# Binder side chains at a helical site on a thioredoxin family protein

A glycine, the one residue with no side chain, sat in a helix at the heart of the site, with tyrosines, an alanine and a valine nearby. The target was a thioredoxin family protein from Bacillota, possibly a single domain of it, and the binder was a 92-residue minibinder. None of these designs was made or assayed, and all structures and binding effects are predictions.

Target sequence: MAKRKVKRKRKLLYFMASWCGPCKHLREYYFDGLAAVFPGQVDFIDAEREPELARFYKVARIPLIVFLENGKEVKRYDGSQNFGFEEFEKFLMEGEANDNDKKNAENING

Starting binder sequence: GDDDDYENATVTIDLAKVKAKGFTLEKDKAIPRNGVKSVEVLSDDGKTLRLRLRVKKSATKVQMLLRFRNPDTKFVRYVPVKATRDGNRFVQ

Backbone model:
Amino acid sequence: MAKRKVKRKRKLLYFMASWCGPCKHLREYYFDGLAAVFPGQVDFIDAEREPELARFYKVARIPLIVFLENGKEVKRYDGSQNFGFEEFEKFLMEGEANDNDKKNAENING
Amino acid sequence: GDDDDYENATVTIDLAKVKAKGFTLEKDKAIPRNGVKSVEVLSDDGKTLRLRLRVKKSATKVQMLLRFRNPDTKFVRYVPVKATRDGNRFVQ
Repeated sequence: MAKRKVKRKRKLLYFMASWCGPCKHLREYYFDGLAAVFPGQVDFIDAEREPELARFYKVARIPLIVFLENGKEVKRYDGSQNFGFEEFEKFLMEGEANDNDKKNAENING
Repeated sequence: GDDDDYENATVTIDLAKVKAKGFTLEKDKAIPRNGVKSVEVLSDDGKTLRLRLRVKKSATKVQMLLRFRNPDTKFVRYVPVKATRDGNRFVQ
């Protein structure tokens, strides 16, 4: 695994609330599994229990997924867009495979 | 090398238990993590899915995220798998 690349710390913030049925469904359907295979890289945030974070990210509607790179928001997804789940996986994997852009799948073995 | 640290193992998945009965694994969409290098399908009889894993010899646990598709409805289901080593097998 000779990677001579810029490592980018990438995380997803998943904003939800206990009363949000769609939030709980989407979490169970996909994001719990994603968090399990990318430990420490998917944070589930209850917008009512974390009002300062919700305010900082200007959370207006949930579920909301914020893409962080080195602690800075680079993208967000509000759940209504036509957005493939593969984009979350790719985002989390790409920070460590710069020279291996030709072999995107190898990030899985890291 | 890398291959010296890896060996073949198996894991068996009860498709009903993971709510994937009637679904087919999309093996190219699997995300093997935590010591798993690759995943291959050995058999799928519609009830039981058997996978061949390339795993680190030192691994006592494996994790992967599997993607299943219902060929009739096209609906996708994601299945996280966590299993513990038992000899040449991993069990859920």

In the starting model, binder strands 4 and 5 lay across the helix containing the target's G33, while a binder loop carrying I31 and R33 reached the target's V37, F38 and E89. Each variant added one or two swaps to the best design so far and was compared with it. Swaps always refer to the binder.

## The sheet and its flanking loop

R33H+Y78R gave a much poorer predicted binder and was discarded. Binder R33 had hydrogen-bonded to the backbone of the target's V37 and rested against its V37 and F38, while binder Y78 had nestled against the target's Y29, Y30 and F85. The variant could not be placed reliably on the target. Shortening the arginine or putting a charge into the aromatic cluster could each explain this.

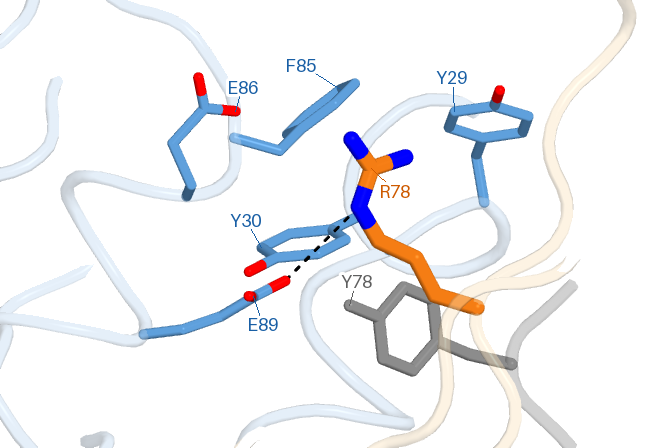
Y78R is shown with target Y29, Y30 and F85, with the old side chain gray, the new one orange and the target's residues blue. These views use one predicted model apiece and draw its polar contacts as dashes; a bond that most other predictions lack is treated as absent in the text.

With K37E+F75A, predicted affinity decreased sharply, and the starting design was retained. Binder K37, on strand 2, had made no lasting contact, and binder F75, on strand 5, had only grazed the target's Y29. The variant had no dependable binding mode, a loss that such sparse contacts did not explain.

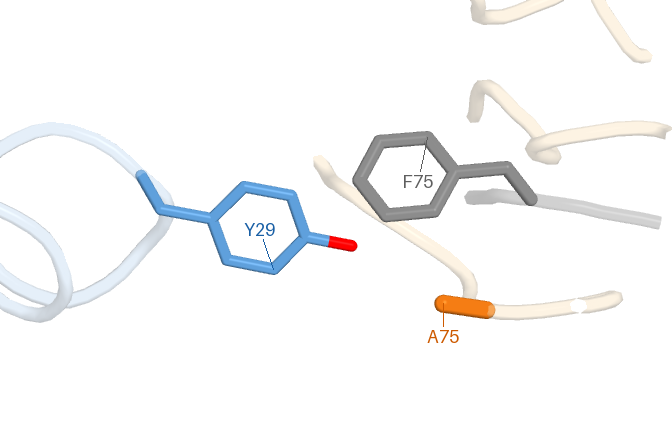
F75A is shown near target Y29, with the two designs overlaid.

Q63E was predicted to be very harmful and was set aside. Binder Q63, on strand 4, had lightly brushed the target's A36, and with glutamate the position of the binder became uncertain. The two side chains are nearly the same shape, so the added negative charge was the likely cause.

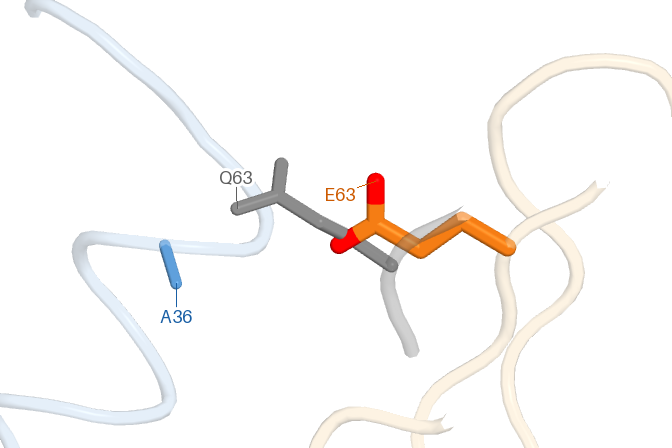
Q63E is shown near target A36.

M64H was predicted to weaken binding greatly and was not kept. The binder's methionine had made only marginal contact with the target's V37, yet the variant yielded no trustworthy complex. Side chains alternate sides along a strand, so M64 may have pointed mainly into the binder's own fold, where a polar ring could fit badly.

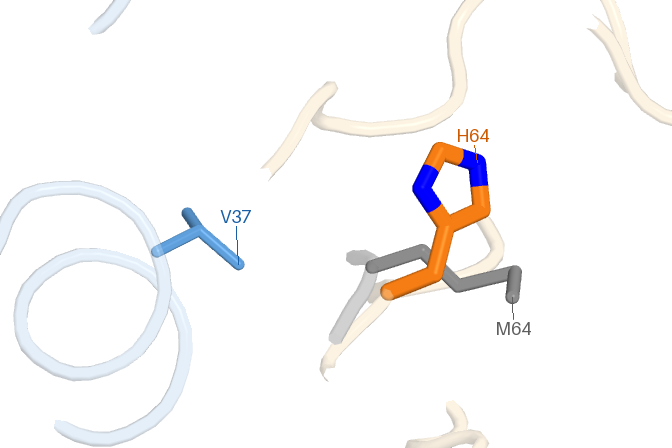
M64H is shown near target V37, with the two designs overlaid.

## The margins of the contact patch

K82V produced a better predicted binder, which became the best design so far. The lysine, on binder strand 5, had no consistent partner. The valine lightly touched the target's A36, and the binder shifted on the target. A compact nonpolar side chain that favors strands plausibly suited the alanine's methyl group better than a long, charged one.

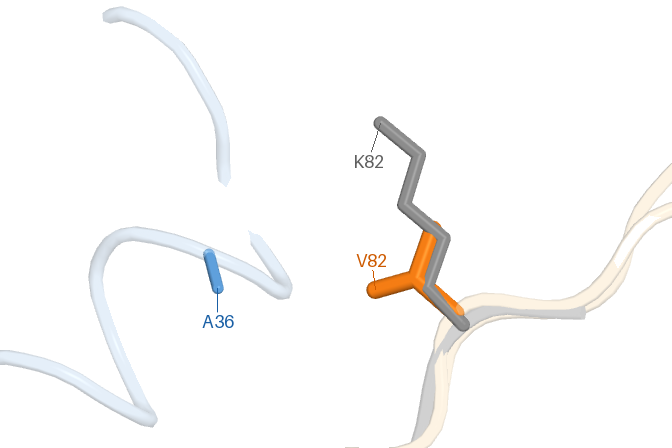
K82V is shown near target A36, with the two designs overlaid.

Predicted affinity decreased steeply with N34M+P80V, and the pair was dropped. N34, in the binder loop, had just reached the target's E96, and binder P80 had sat against the target's G33. No reliable complex was obtained. A glycine leaves a shallow hollow on a helix that may fit a proline ring better than a branched valine, although the loop swap could also have been responsible.

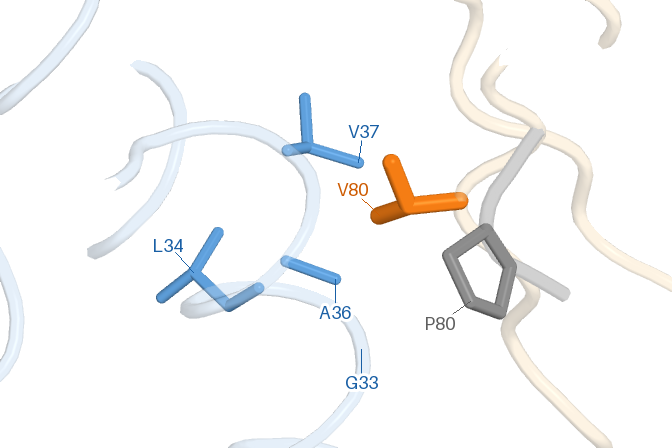
P80V is shown with target G33, L34, A36 and V37, with the two designs overlaid.

I31V+N70D was predicted to strengthen binding greatly, and both swaps were carried forward. In the preceding model, binder I31 had lain against the target's E89 and M93. The smaller valine kept these contacts and also met the target's F38. Binder position 70, on strand 4, had no steady contact as either residue. Elsewhere, binder Q63 settled against the target's V37 and binder F75 against its Y29. Removing a methyl group may have let the binder seat more closely, but the effect of I31V was not separated from that of N70D.

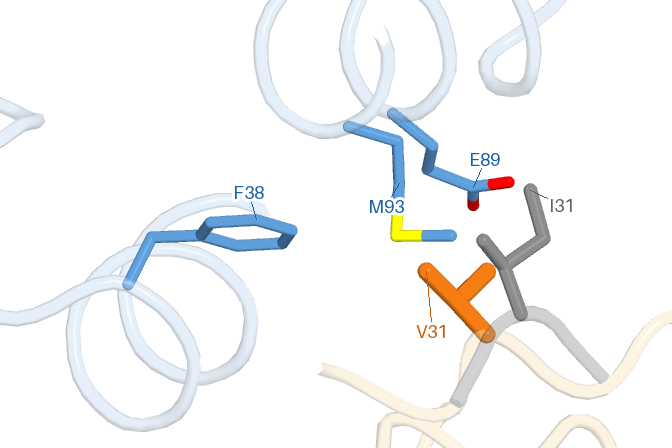
I31V is shown with target F38, E89 and M93.

Q63E, tried again in this background, gave a far poorer predicted binder and was rejected. The binder's glutamine had rested on the target's V37, and the glutamate touched both V37 and P39 of the target. The extra contact probably could not repay the cost of holding a carboxylate against a nonpolar surface with no positive partner.

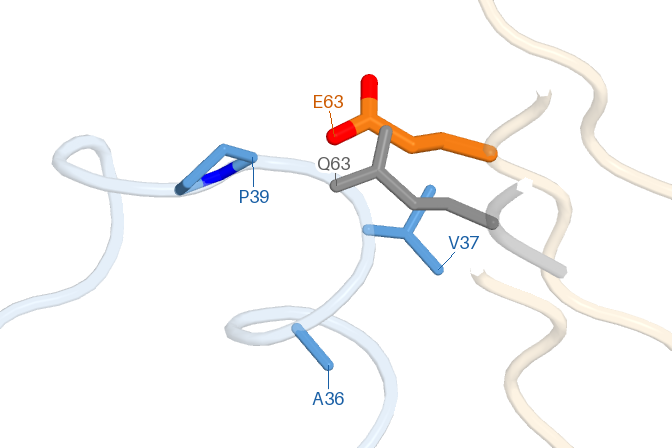
Q63E is shown with target A36, V37 and P39.

P32L was predicted to be helpful and joined the best design so far. Both proline and leucine in this binder loop only skimmed the target's M93, so direct contacts did not account for the gain. The binder did move, and releasing proline's backbone constraint may have let the neighboring V31 and R33 sit more favorably.

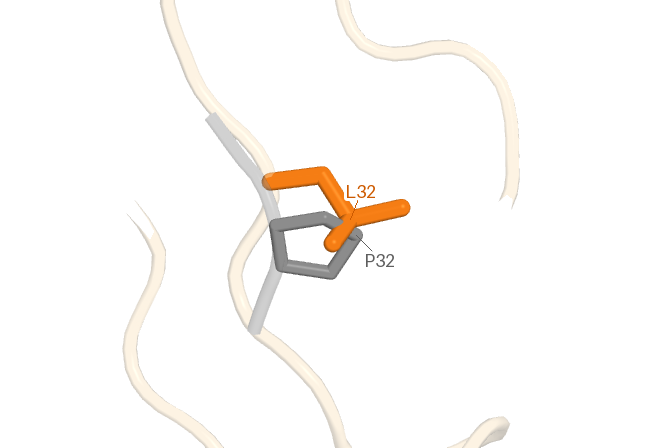
P32L is shown with no target residue close enough to be drawn.

With G35S+F75H, predicted affinity increased, and this variant became the best design so far. Binder loop position 35 stayed clear of the target before and after. Binder F75 had leaned on the target's Y29, whereas the histidine made no steady contact, and the binding mode shifted. The contacts left the gain unexplained, and neither swap could be credited alone, but the phenylalanine contact was evidently dispensable here.

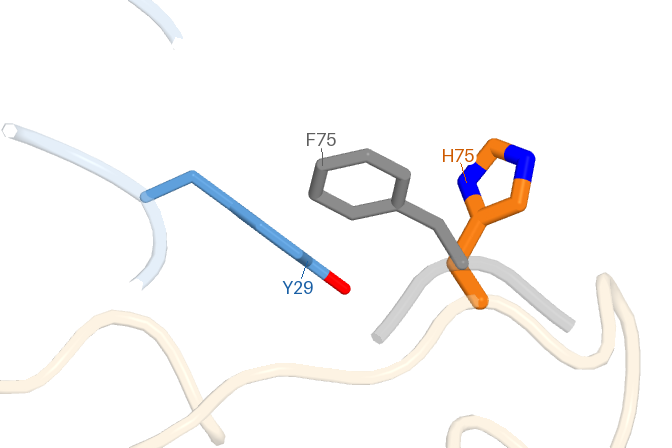
F75H is shown near target Y29.

## Strand 4 and the outlying positions

D2N+K56L was predicted to be harmless but brought no clear gain, so it was not adopted. Binder position 2, in the N-terminal loop, and position 56, on strand 3, had no lasting contact with the target in either design. The binder moved, but removing these two outlying charges appeared to matter little.

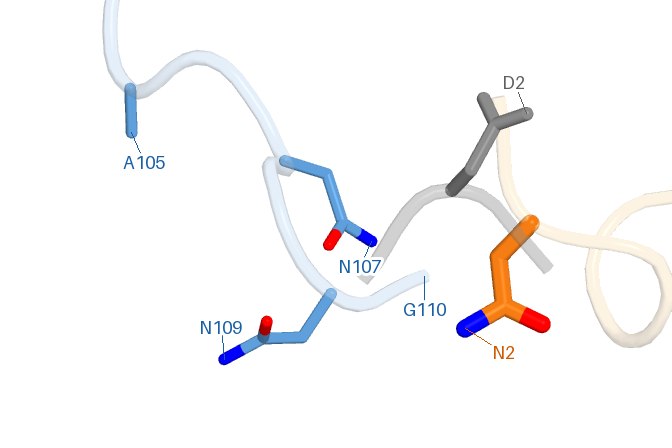
D2N is shown near target A105, N107, N109 and G110.

M64R was predicted to weaken binding severely and was discarded. Like methionine, the arginine only grazed the target's V37, but the binder shifted and its V82 lost what had become a close contact with the target's A36. As with histidine, the damage may have been indirect, through a poor fit within the binder that disturbed the sheet.

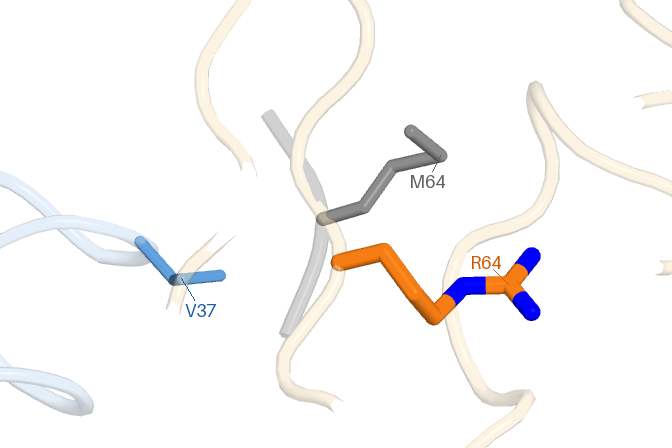
M64R is shown near target V37.

V36I+M64W also gave a much poorer predicted binder and was not retained. Binder loop position 36 had no steady contact as valine or isoleucine, and the tryptophan remained at the fringe of the target's V37. Again the binder moved and its V82 parted from the target's A36. V36I may have contributed, but the results at binder position 64 together suggested a need for methionine's slim, flexible, nonpolar chain.

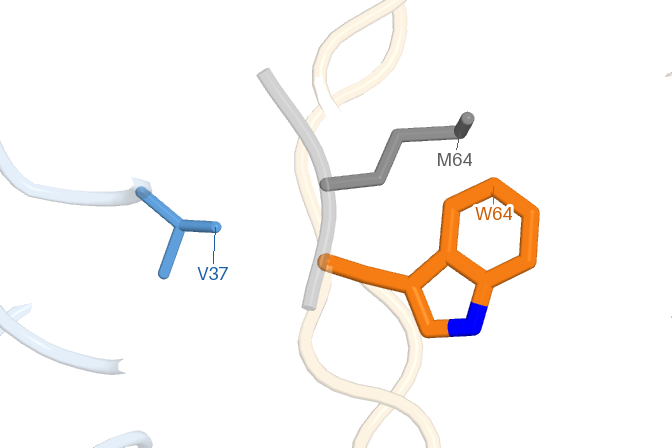
M64W is shown near target V37.

D3Q+R67G left predicted affinity about unchanged, and the best design so far stood. Binder position 3 had no steady partner either way. Glycine at position 67 on strand 4 removed the salt bridge to the target's E86, and the interface rearranged. Binder R77 formed a salt bridge with the target's E28 and lay against its E28 and Y29. Meanwhile, binder Q63 left the target's V37, binder L65 left its Y30, and binder V76 lost a backbone hydrogen bond to its Y29. The new contacts may have offset the losses, so the original salt bridge was not necessarily without value.

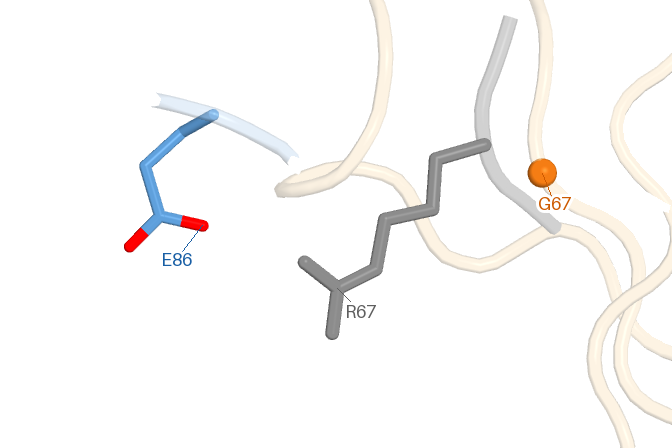
R67G is shown near target E86.

## The face over the target's G33 and V37

P80R was predicted to be highly harmful and was dropped. The proline on binder strand 5 had fitted against the target's G33, and with arginine no credible binding mode emerged. Together with the earlier variant containing valine, this suggested that the close approach to the glycine favored proline's compact ring.

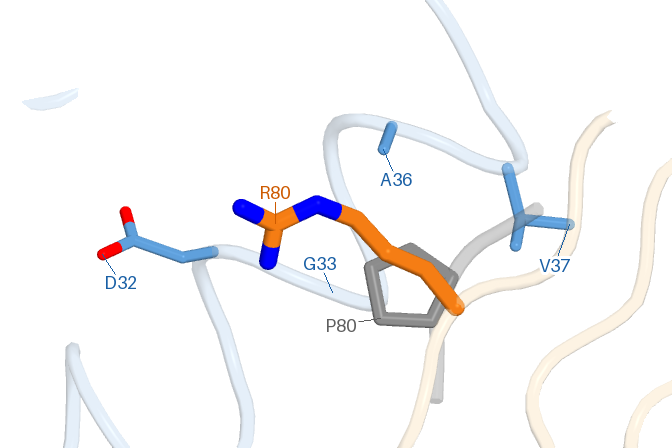
P80R is shown with target D32, G33, A36 and V37.

R33H, now alone, caused a large decrease in predicted affinity and was rejected. By this stage, the binder's loop arginine formed a salt bridge with the target's E96, in addition to its hydrogen bond to the V37 backbone and its contacts with V37 and F38. Histidine still lay against those two target side chains, but both polar interactions disappeared and the binder shifted. The shorter, mostly neutral ring apparently lacked the reach and charge this position needed.

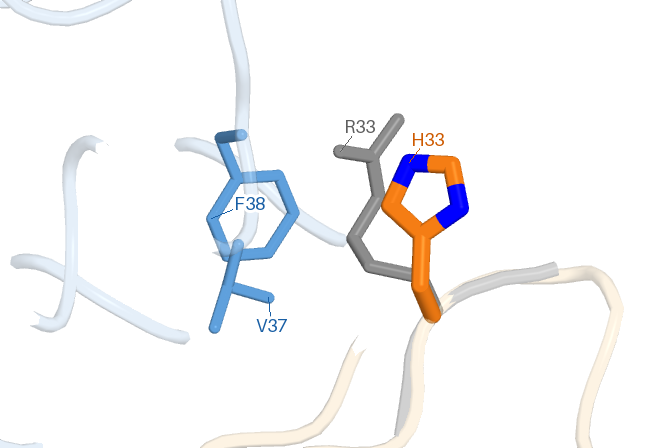
R33H is shown with target V37 and F38, with the two designs overlaid.

L65K was predicted to weaken binding drastically and was not kept. The leucine on binder strand 4 had sat among the target's Y30, G33, L34 and V37, and the lysine variant could not be positioned with confidence. Burying a charge in this largely hydrophobic center was the probable cause.

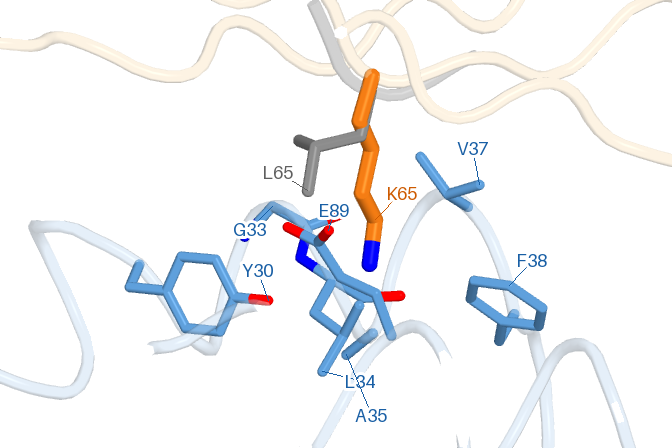
L65K is shown with target Y30, G33, L34, V37 and F38, with the two designs overlaid.

D2E+Q63N made little difference to predicted binding and was not carried forward. Binder position 2 still had no steady contact. Asparagine at binder position 63 kept glutamine's contact with the target's V37 and added a hydrogen bond to that residue's backbone, without a net gain. Set beside the glutamate variants, this suggested that the position accepted a neutral amide of either length but not a negative charge.

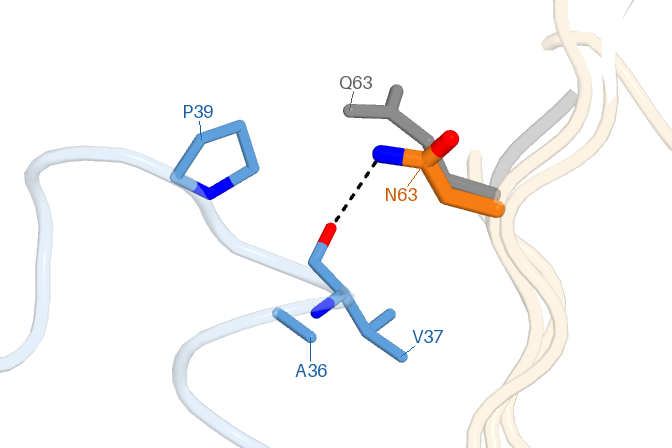
Q63N is shown with target A36, V37 and P39.

## The interface as a whole

The best design overall carried I31V+P32L+G35S+N70D+F75H+K82V. It was a far better predicted binder than the starting design, and its interface was modelled with confidence.

Final binder sequence: GDDDDYENATVTIDLAKVKAKGFTLEKDKAVLRNSVKSVEVLSDDGKTLRLRLRVKKSATKVQMLLRFRDPDTKHVRYVPVVATRDGNRFVQ

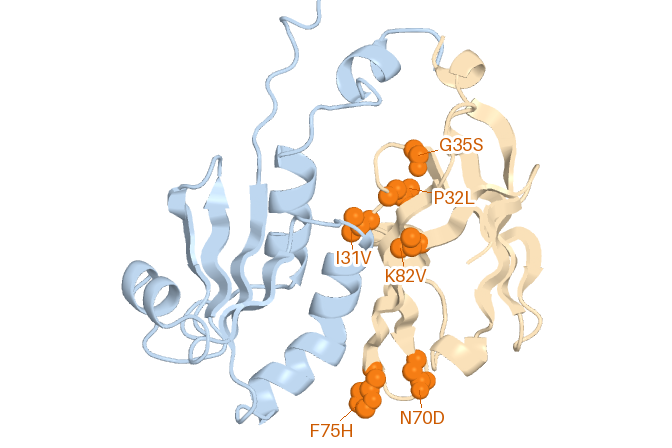
The whole final complex is shown with the target pale blue, the binder pale orange and the side chains that differ from the start as orange spheres.

The predictions favored a close-fitting, mostly nonpolar binder face over the target's helix. Binder L65 supplied an aliphatic side chain for the target's Y30, G33, L34 and V37, and binder P80 a compact ring over its G33. Binder Y78 offered an aromatic ring to the target's Y29, Y30 and F85, although it was never swapped alone. At the margins, small hydrophobic side chains were favored, with binder V82 against the target's A36 and binder V31, introduced as part of a pair, against its F38, E89 and M93.

Among the polar positions, the predictions favored arginine at binder position 33, reaching both the target's V37 backbone and E96, and a neutral amide at position 63 beside the target's V37. The salt bridge from binder R67 to the target's E86 and the backbone hydrogen bond from binder V76 to its Y29 appeared replaceable when other contacts formed.

The changes to avoid, according to the predictions, were a positive charge at binder position 65 or 80, a negative charge at 63, histidine at 33, and polar or bulky replacements for M64, which mattered despite scarcely meeting the target.